A binder for this site has to cover a mostly greasy surface while remaining a folded, soluble protein itself. The target, a DUF4157 domain-containing protein from Verrucomicrobiaceae, presents helices and loops rich in aliphatic side chains, prolines and aromatic rings, with few charged groups to steer a partner into place.

Target sequence: MIIPLGLALTLASGIAPVTSRWAQDQERRILAEGKPLEAQDLAFAAELEIESPEGIRVLEINPIPTPLPQPVLKLAESWGFPVFAPAGMTLGRGIYILHGHSRVMRHELVHVAQYQRLGGIGPFMKQYLMECLFHGYFAAPLEEEARVRSEE

The starting design is a 70-residue minibinder: NFSFTKEEKKSLEKVAKAMIKFLRDELGLDPKKIKELEKKRKEAFDNDDDEAIIELLAELFFLVVKLFNQ

The predicted pose of the binder on its target:
Amino acid sequence: MIIPLGLALTLASGIAPVTSRWAQDQERRILAEGKPLEAQDLAFAAELEIESPEGIRVLEINPIPTPLPQPVLKLAESWGFPVFAPAGMTLGRGIYILHGHSRVMRHELVHVAQYQRLGGIGPFMKQYLMECLFHGYFAAPLEEEARVRSEE
Amino acid sequence: NFSFTKEEKKSLEKVAKAMIKFLRDELGLDPKKIKELEKKRKEAFDNDDDEAIIELLAELFFLVVKLFNQ
Repeated sequence: MIIPLGLALTLASGIAPVTSRWAQDQERRILAEGKPLEAQDLAFAAELEIESPEGIRVLEINPIPTPLPQPVLKLAESWGFPVFAPAGMTLGRGIYILHGHSRVMRHELVHVAQYQRLGGIGPFMKQYLMECLFHGYFAAPLEEEARVRSEE
Repeated sequence: NFSFTKEEKKSLEKVAKAMIKFLRDELGLDPKKIKELEKKRKEAFDNDDDEAIIELLAELFFLVVKLFNQ
């Protein structure tokens, strides 16, 4: 059974603005502190039709920031939900990469293309939340696209 | 750390109320637990306690998912 559409829309409309503002703050940090893409990653960004890919920034960091406090993460884990320390995270045109995990760069660049296609952080977060609510955590189409296209 | 704006808190409280209503009316959660969740909601939002708000929303989300037997 999936969550009723009316409830899902209420959740998305209330939560997406908060996650969007958090993501904009993270993007601002990454754009200020990060480094430009390496040549091979620029080439892949061009294949993805990302506009002005020289403006993308990457910040290697440990750990990658999360808006969720540790007790909430432990609670989710105790209920059997996957709580992953991400190896990469894309927020608009900023990319966090966990130290030693540059192999996920292609996956994160697909997310940059998705942000562009959807029209920015706000529309992306609303779409992503709706996908997770209707399809479940692992089956969100935006994540499936990133997995598939990163292999191309 | 991240903090919510006043506008965001108004929206998040609407979310919390909708989830508690759903748990009560559609999923039939124990009335004692419903009373506990309503008390937590009132305290978290009345005190502008950002961490308590996040913890409540997470608890509400997981209760909804658990009762669906996902």

All structures and outcomes here are computational predictions, judged at the interface, and none is measured.

At the outset, the binder's opening loop and first helix follow the target from Pro4 to Trp22. Its third helix covers the target's Pro69 to Phe81 region and reaches the target's N-terminus. Each step makes one or more replacements in the current lead, the best binder so far.

Step 1 makes Lys66Asp, and the variant's predicted affinity stays about level with the current lead's. Lys66, on the third helix, lies against target Trp79, whereas the shorter aspartate finds no lasting partner. That contact seems to contribute little, and the lead keeps its lysine.

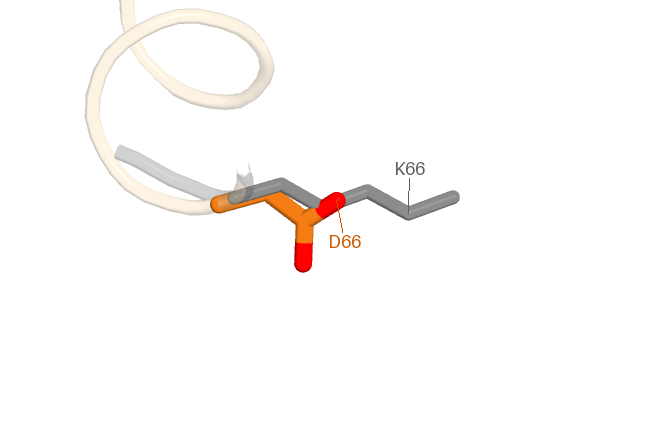
Lys66Asp, with the old binder laid onto the new pose, the old side chain gray and the new one orange; target residues, blue in close-ups, are too distant to appear here. Only one of the repeated predictions is pictured each time, with dashes for its possible hydrogen bonds; only those that persist from model to model count as bonds in the text.

Step 2 pairs Phe4Lys with Phe62Leu, and the predicted call is far worse. In the lead, loop residue Phe4 rests on target Val18, and third-helix Phe62 sits among target Ala76, Trp79 and Phe81. The variant cannot be placed reliably, so its contacts are unknown. A charge beside valine or a smaller side chain in the aromatic patch could each be responsible, and neither replacement is kept.

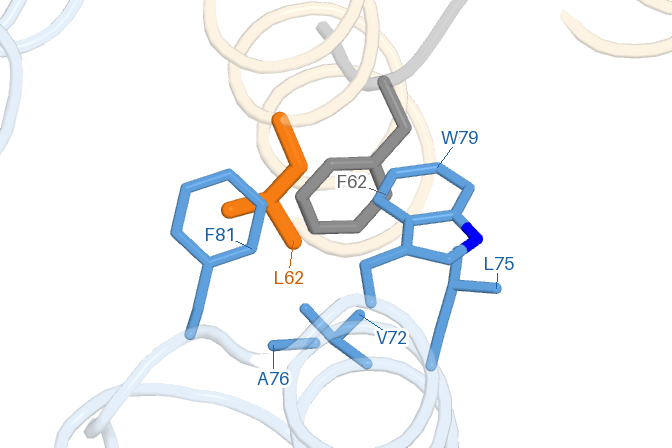
Phe62Leu beside target Val72, Leu75, Ala76, Trp79 and Phe81.

In step 3, the variant carrying Leu12Lys and Lys66Leu is modelled to bind far less tightly than the current lead. The original side chains meet target Val18 and Trp79, respectively, but no trustworthy arrangement emerges for the new complex. Since position 66 tolerates aspartate, suspicion falls on burying a lysine at first-helix position 12, though the pairing prevents proof. Both are dropped.

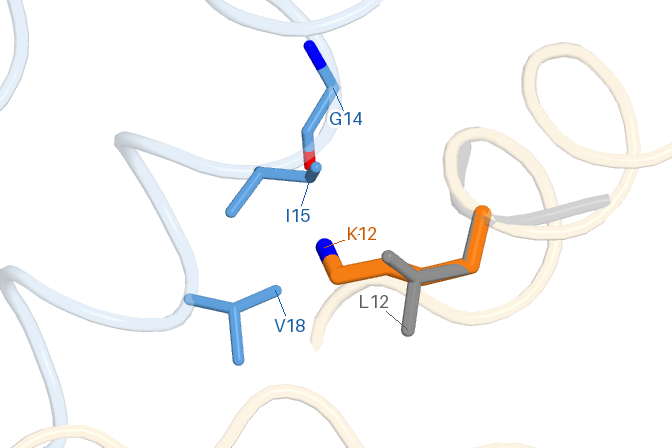
Leu12Lys, with the variant laid onto the earlier pose, near target Gly14, Ile15 and Val18.

After Gln70Asn in step 4, the computed affinity is about the same. Neither amide holds on to the target from the binder's C-terminal tip, so shortening the side chain has little to disturb. Gln70 stays.

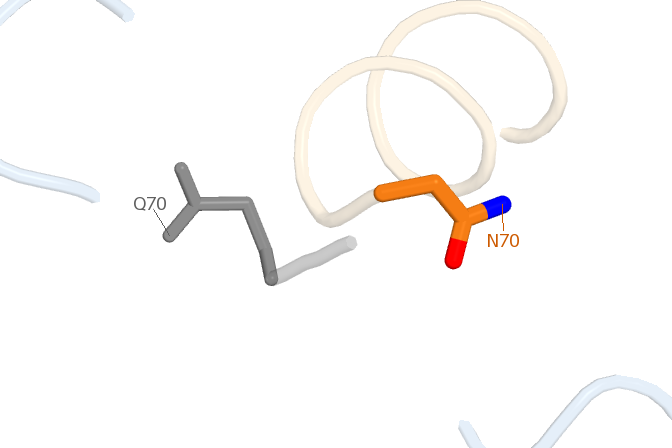
Gln70Asn, with the old binder laid onto the new pose and no target residue near enough to draw.

Step 5 evaluates Phe2Met with Val65Ala, and the result is predicted to be about as tight a binder as the current lead. In the opening loop, methionine keeps the phenylalanine's contacts with target Val18 and Trp22 but misses Arg21. On the third helix, alanine no longer reaches target Phe81. This lead appears to absorb the combined trimming, but neither change is adopted.

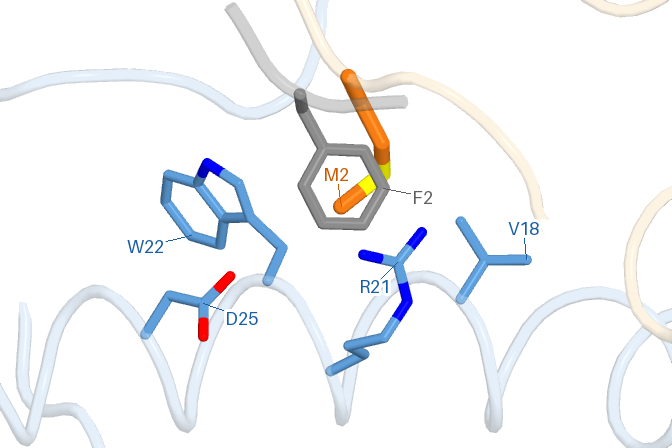
Phe2Met beside target Val18, Arg21, Trp22 and Asp25.

Built into the current lead in step 6, Ile54Met and Glu55Ile tighten predicted binding. Both lie on the third helix. Met54 keeps the contact with target Pro69, while Ile55 leans on target Pro71 where glutamate met Val72. Proline rings offer nonpolar faces, so a flexible methionine and a branched hydrocarbon may suit them better than the old pair with its carboxylate. The credit cannot be divided, and both enter the lead.

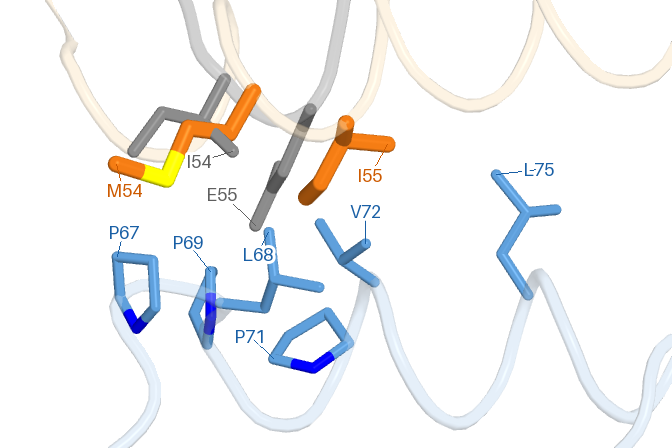
Ile54Met and Glu55Ile near target Pro67, Pro69, Pro71, Val72 and Leu75.

Step 7 makes Phe68Tyr, and predicted affinity rises far above the current lead's. Near the end of the third helix, phenylalanine touches target Met1, Ile2 and Ile3, whereas tyrosine settles on Ile3 and Pro4. Binder Phe61 now also meets target Ile3, and binder Asn69 hydrogen-bonds to the backbone of target Ile2. The added hydroxyl may favor a ring position that seats the target's N-terminus better. Tyr68 is carried forward.

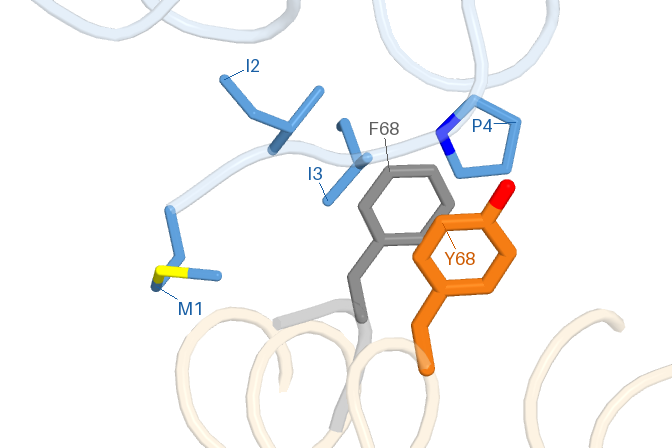
Phe68Tyr with target Met1, Ile2, Ile3 and Pro4.

Step 8 combines Val15Ser and Asn69Arg, and the computed verdict is worse. First-helix Val15 fits against target Leu11, Gly14 and Ile15, while serine only grazes Thr10, Leu11 and Gly14. Arginine brushes target Ile2 without the backbone hydrogen bond, and binder Glu8 loses its packing against target Arg21. Either the lost nonpolar fit or the lost bond could account for the decline, and the lead is unchanged.

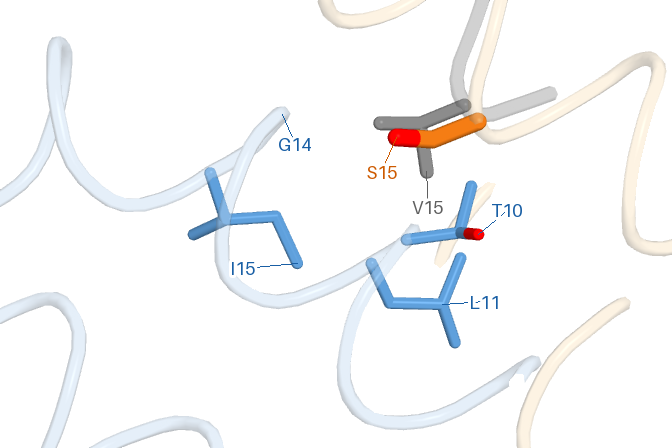
Val15Ser facing target Thr10, Leu11, Gly14 and Ile15.

Step 9 makes Phe2Met alone, and the complex is expected to hold together far less tightly than the current lead's. Methionine again keeps target Val18 and Trp22 and gives up Arg21. This time distant contacts also go: binder Phe61 with target Ile3, binder Tyr68 with target Pro4, and the bond from binder Asn69 to target Ile2. These arose after step 5, which may explain the different outcome, although that variant also carried Val65Ala. Phe2 remains.

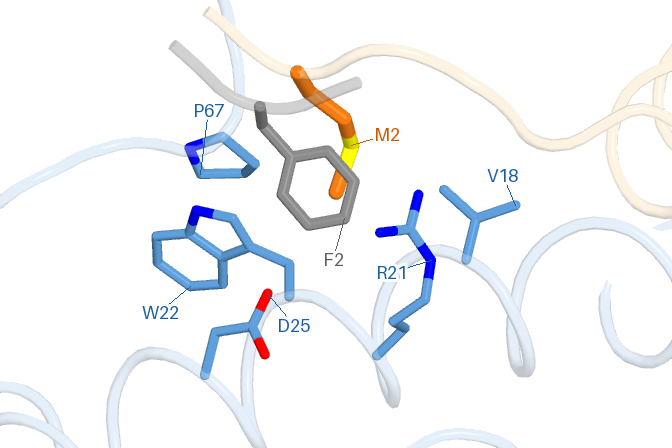
Phe2Met among target Val18, Arg21, Trp22, Asp25 and Pro67.

After Phe4Leu in step 10, modelled affinity is much lower. The ring rests on target Val18, whereas leucine merely skims Val18 and Arg21. Binder Tyr68 gains packing and a backbone hydrogen bond with target Ile2, but binder Phe61 leaves target Ile3 and Leu133, and binder Phe62 leaves target Ala76. The cost may lie in this wider rearrangement, and the replacement is discarded.

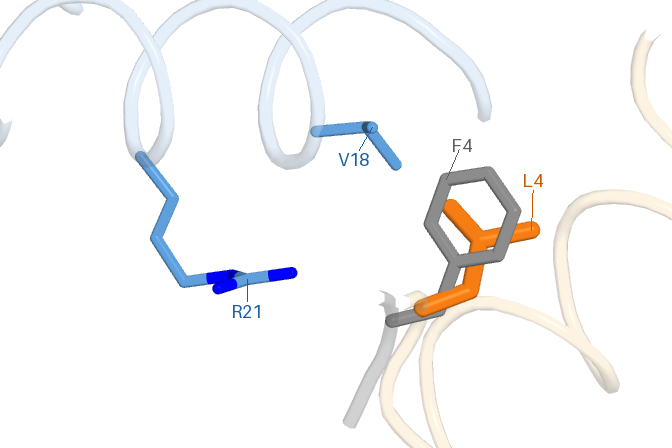
Phe4Leu next to target Val18 and Arg21.

Step 11 tests Leu56Phe, giving a tighter predicted binder than the current lead. Neither side chain at this third-helix position stays in touch with the target, so direct contacts do not explain the gain. Nearby, binder Glu51 and Glu59 come to lie against target Pro69 and Leu75, respectively. Perhaps the larger ring adjusts how the helix sits. Phe56 joins the lead.

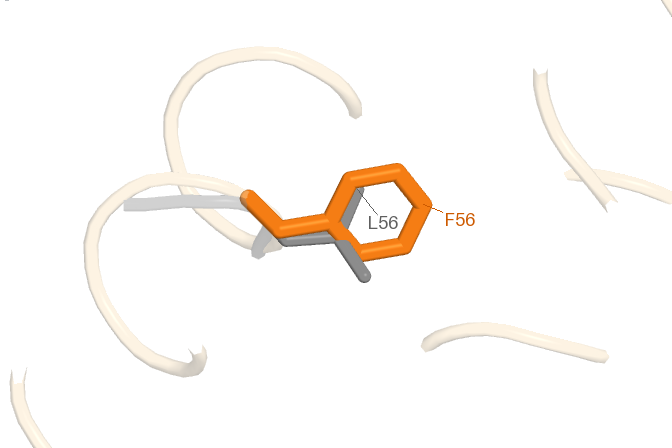
Leu56Phe, with no target residue within drawing distance.

Introduced together in step 12, Leu12Asn and Val65Asn greatly loosen predicted binding. Asn12 trades leucine's contact with target Val18 for packing on Gly14 and hydrogen bonds to the Gly14 and Ile15 backbone. Asn65 still meets target Phe81 and bonds to the backbone of target Leu133. New packing appears at target Thr10 and Cys132, but binder Phe2 and Glu8 stop packing against target Arg21, and binder Ser11 loses its bond to target Gly14. An amide must shed water to enter an interface, and the new bonds probably fail to repay that cost. Neither replacement survives.

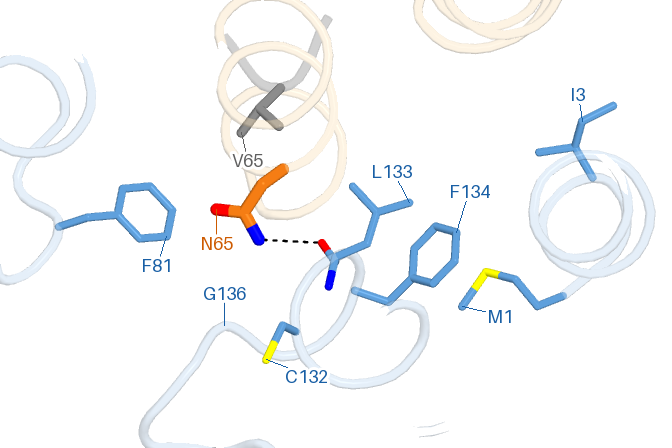
Val65Asn with target residues including Ile3, Phe81, Cys132 and Leu133.

Step 13 makes Asn69Val, and expected affinity sinks below the current lead's. Valine has no side-chain group that can hydrogen-bond to the backbone of target Ile2, and it makes only glancing contact there. Arginine loses the same bond in step 8, which suggests that a short amide suits this stretch of loop backbone. Asn69 is retained.

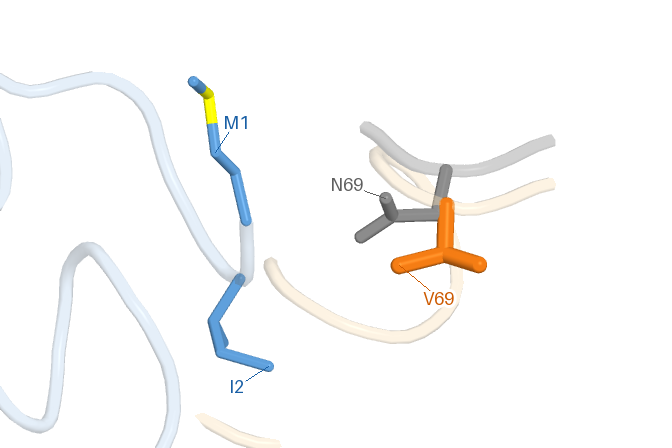
Asn69Val beside target Met1 and Ile2.

Step 14 makes Tyr68Phe, and the predicted call is far worse. Phenylalanine keeps target Ile3 and Pro4 and adds Met1 and Ile2, while other binder residues gain contacts with target Met1, Leu7 and Thr10. However, binder Ser11 and Val15 lose their hold on target Gly14, and binder Glu8 no longer lies against target Arg21. Read with step 7, this suggests that the hydroxyl helps position the whole binder, which extra touching cannot make up for. Tyr68 stays.

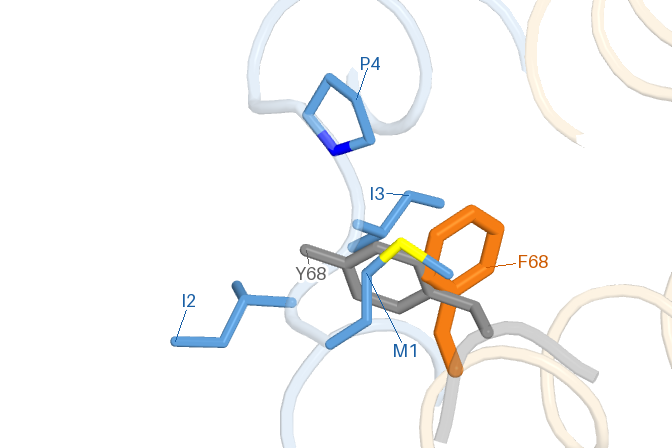
Tyr68Phe, with the old binder laid onto the new pose, by target Met1, Ile2, Ile3 and Pro4.

In step 15, the Phe4Thr variant is modelled to bind about as tightly as the current lead. Threonine exchanges the ring's packing on target Val18 for faint contact with Val18 and Arg21, much as leucine does in step 10. Local contacts therefore do not explain why the two fare so differently; the distant losses with leucine, or the change of lead since then, may matter. The lead keeps Phe4, though a ring appears dispensable here.

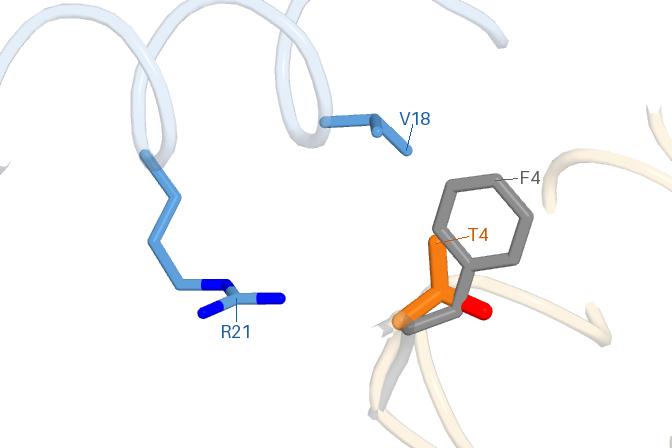
Phe4Thr next to target Val18 and Arg21.

After Val15Met in step 16, predicted affinity is lower. Methionine reaches target Leu11 and Ile15 but loses valine's contact with Gly14, and binder Glu8 again loses its packing on target Arg21. Glycine leaves a shallow hollow on a helix, which compact valine plausibly fills better than a long methionine or the small, polar serine of step 8. Val15 is kept.

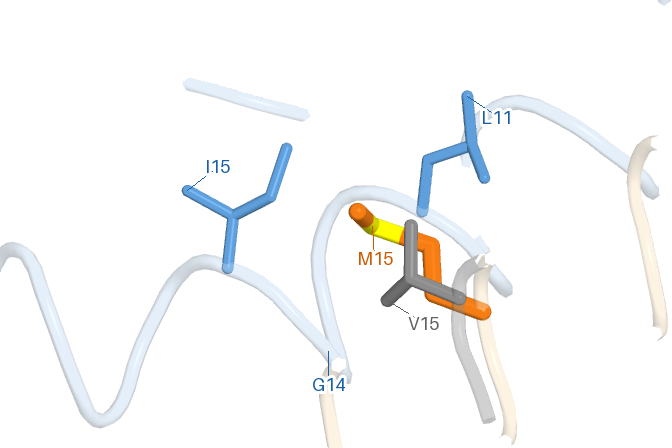
Val15Met facing target Leu11, Gly14 and Ile15.

Step 17 evaluates Glu8Met, and the outcome is a binder computed to be about as tight as the current lead. From the first helix, methionine preserves the packing on target Val18 and Arg21. The salt bridge to that arginine disappears, as does its hydrogen bond with the backbone of binder Ser3. Nonpolar contact may compensate, or these polar links may be worth little in water. Glu8 remains.

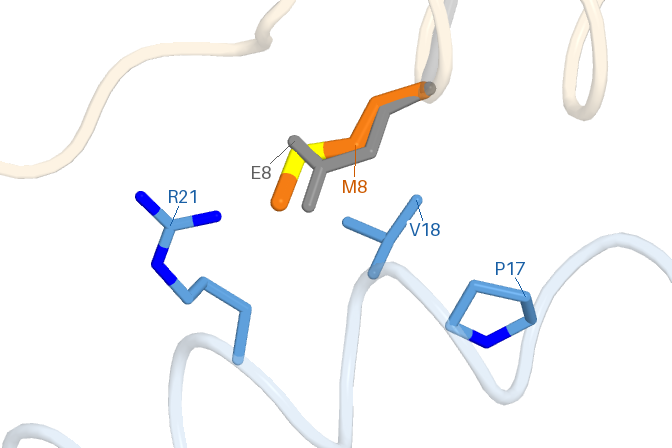
Glu8Met near target Pro17, Val18 and Arg21.

The best design overall is the lead from step 11, carrying Ile54Met, Glu55Ile, Leu56Phe and Phe68Tyr. It is predicted to bind far better than the starting design, and its interface is modelled with confidence.

Final sequence: NFSFTKEEKKSLEKVAKAMIKFLRDELGLDPKKIKELEKKRKEAFDNDDDEAIMIFLAELFFLVVKLYNQ

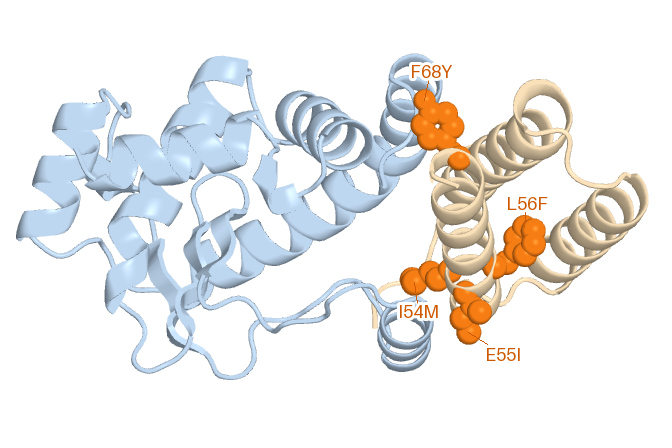
The whole final complex, with the target pale blue, the binder pale orange and the side chains that differ from the start as orange spheres.

For this target, the predictions favor a well-fitted nonpolar face with a few precisely placed polar groups. The clearest preferences are at the target's N-terminus: tyrosine over phenylalanine at binder position 68, and asparagine at 69 to bond with the backbone. Along the target helix bearing Gly14 and Val18, they favor a compact valine at binder position 15, phenylalanine at 2 and probably leucine at 12, which is changed only in pairs. On the binder's third helix, they favor Met54 and Ile55 together against the target's prolines, Phe56 away from direct contact and, less certainly, Phe62 in the target's aromatic patch.

Binder positions 8, 66 and 70 tolerate the single replacements tried, while position 4 accepts threonine in one lead and fares badly with leucine in another. The predictions argue against putting charges or amides into the nonpolar contacts, lengthening the side chain at 15, and assuming that an added contact helps when contacts elsewhere slip.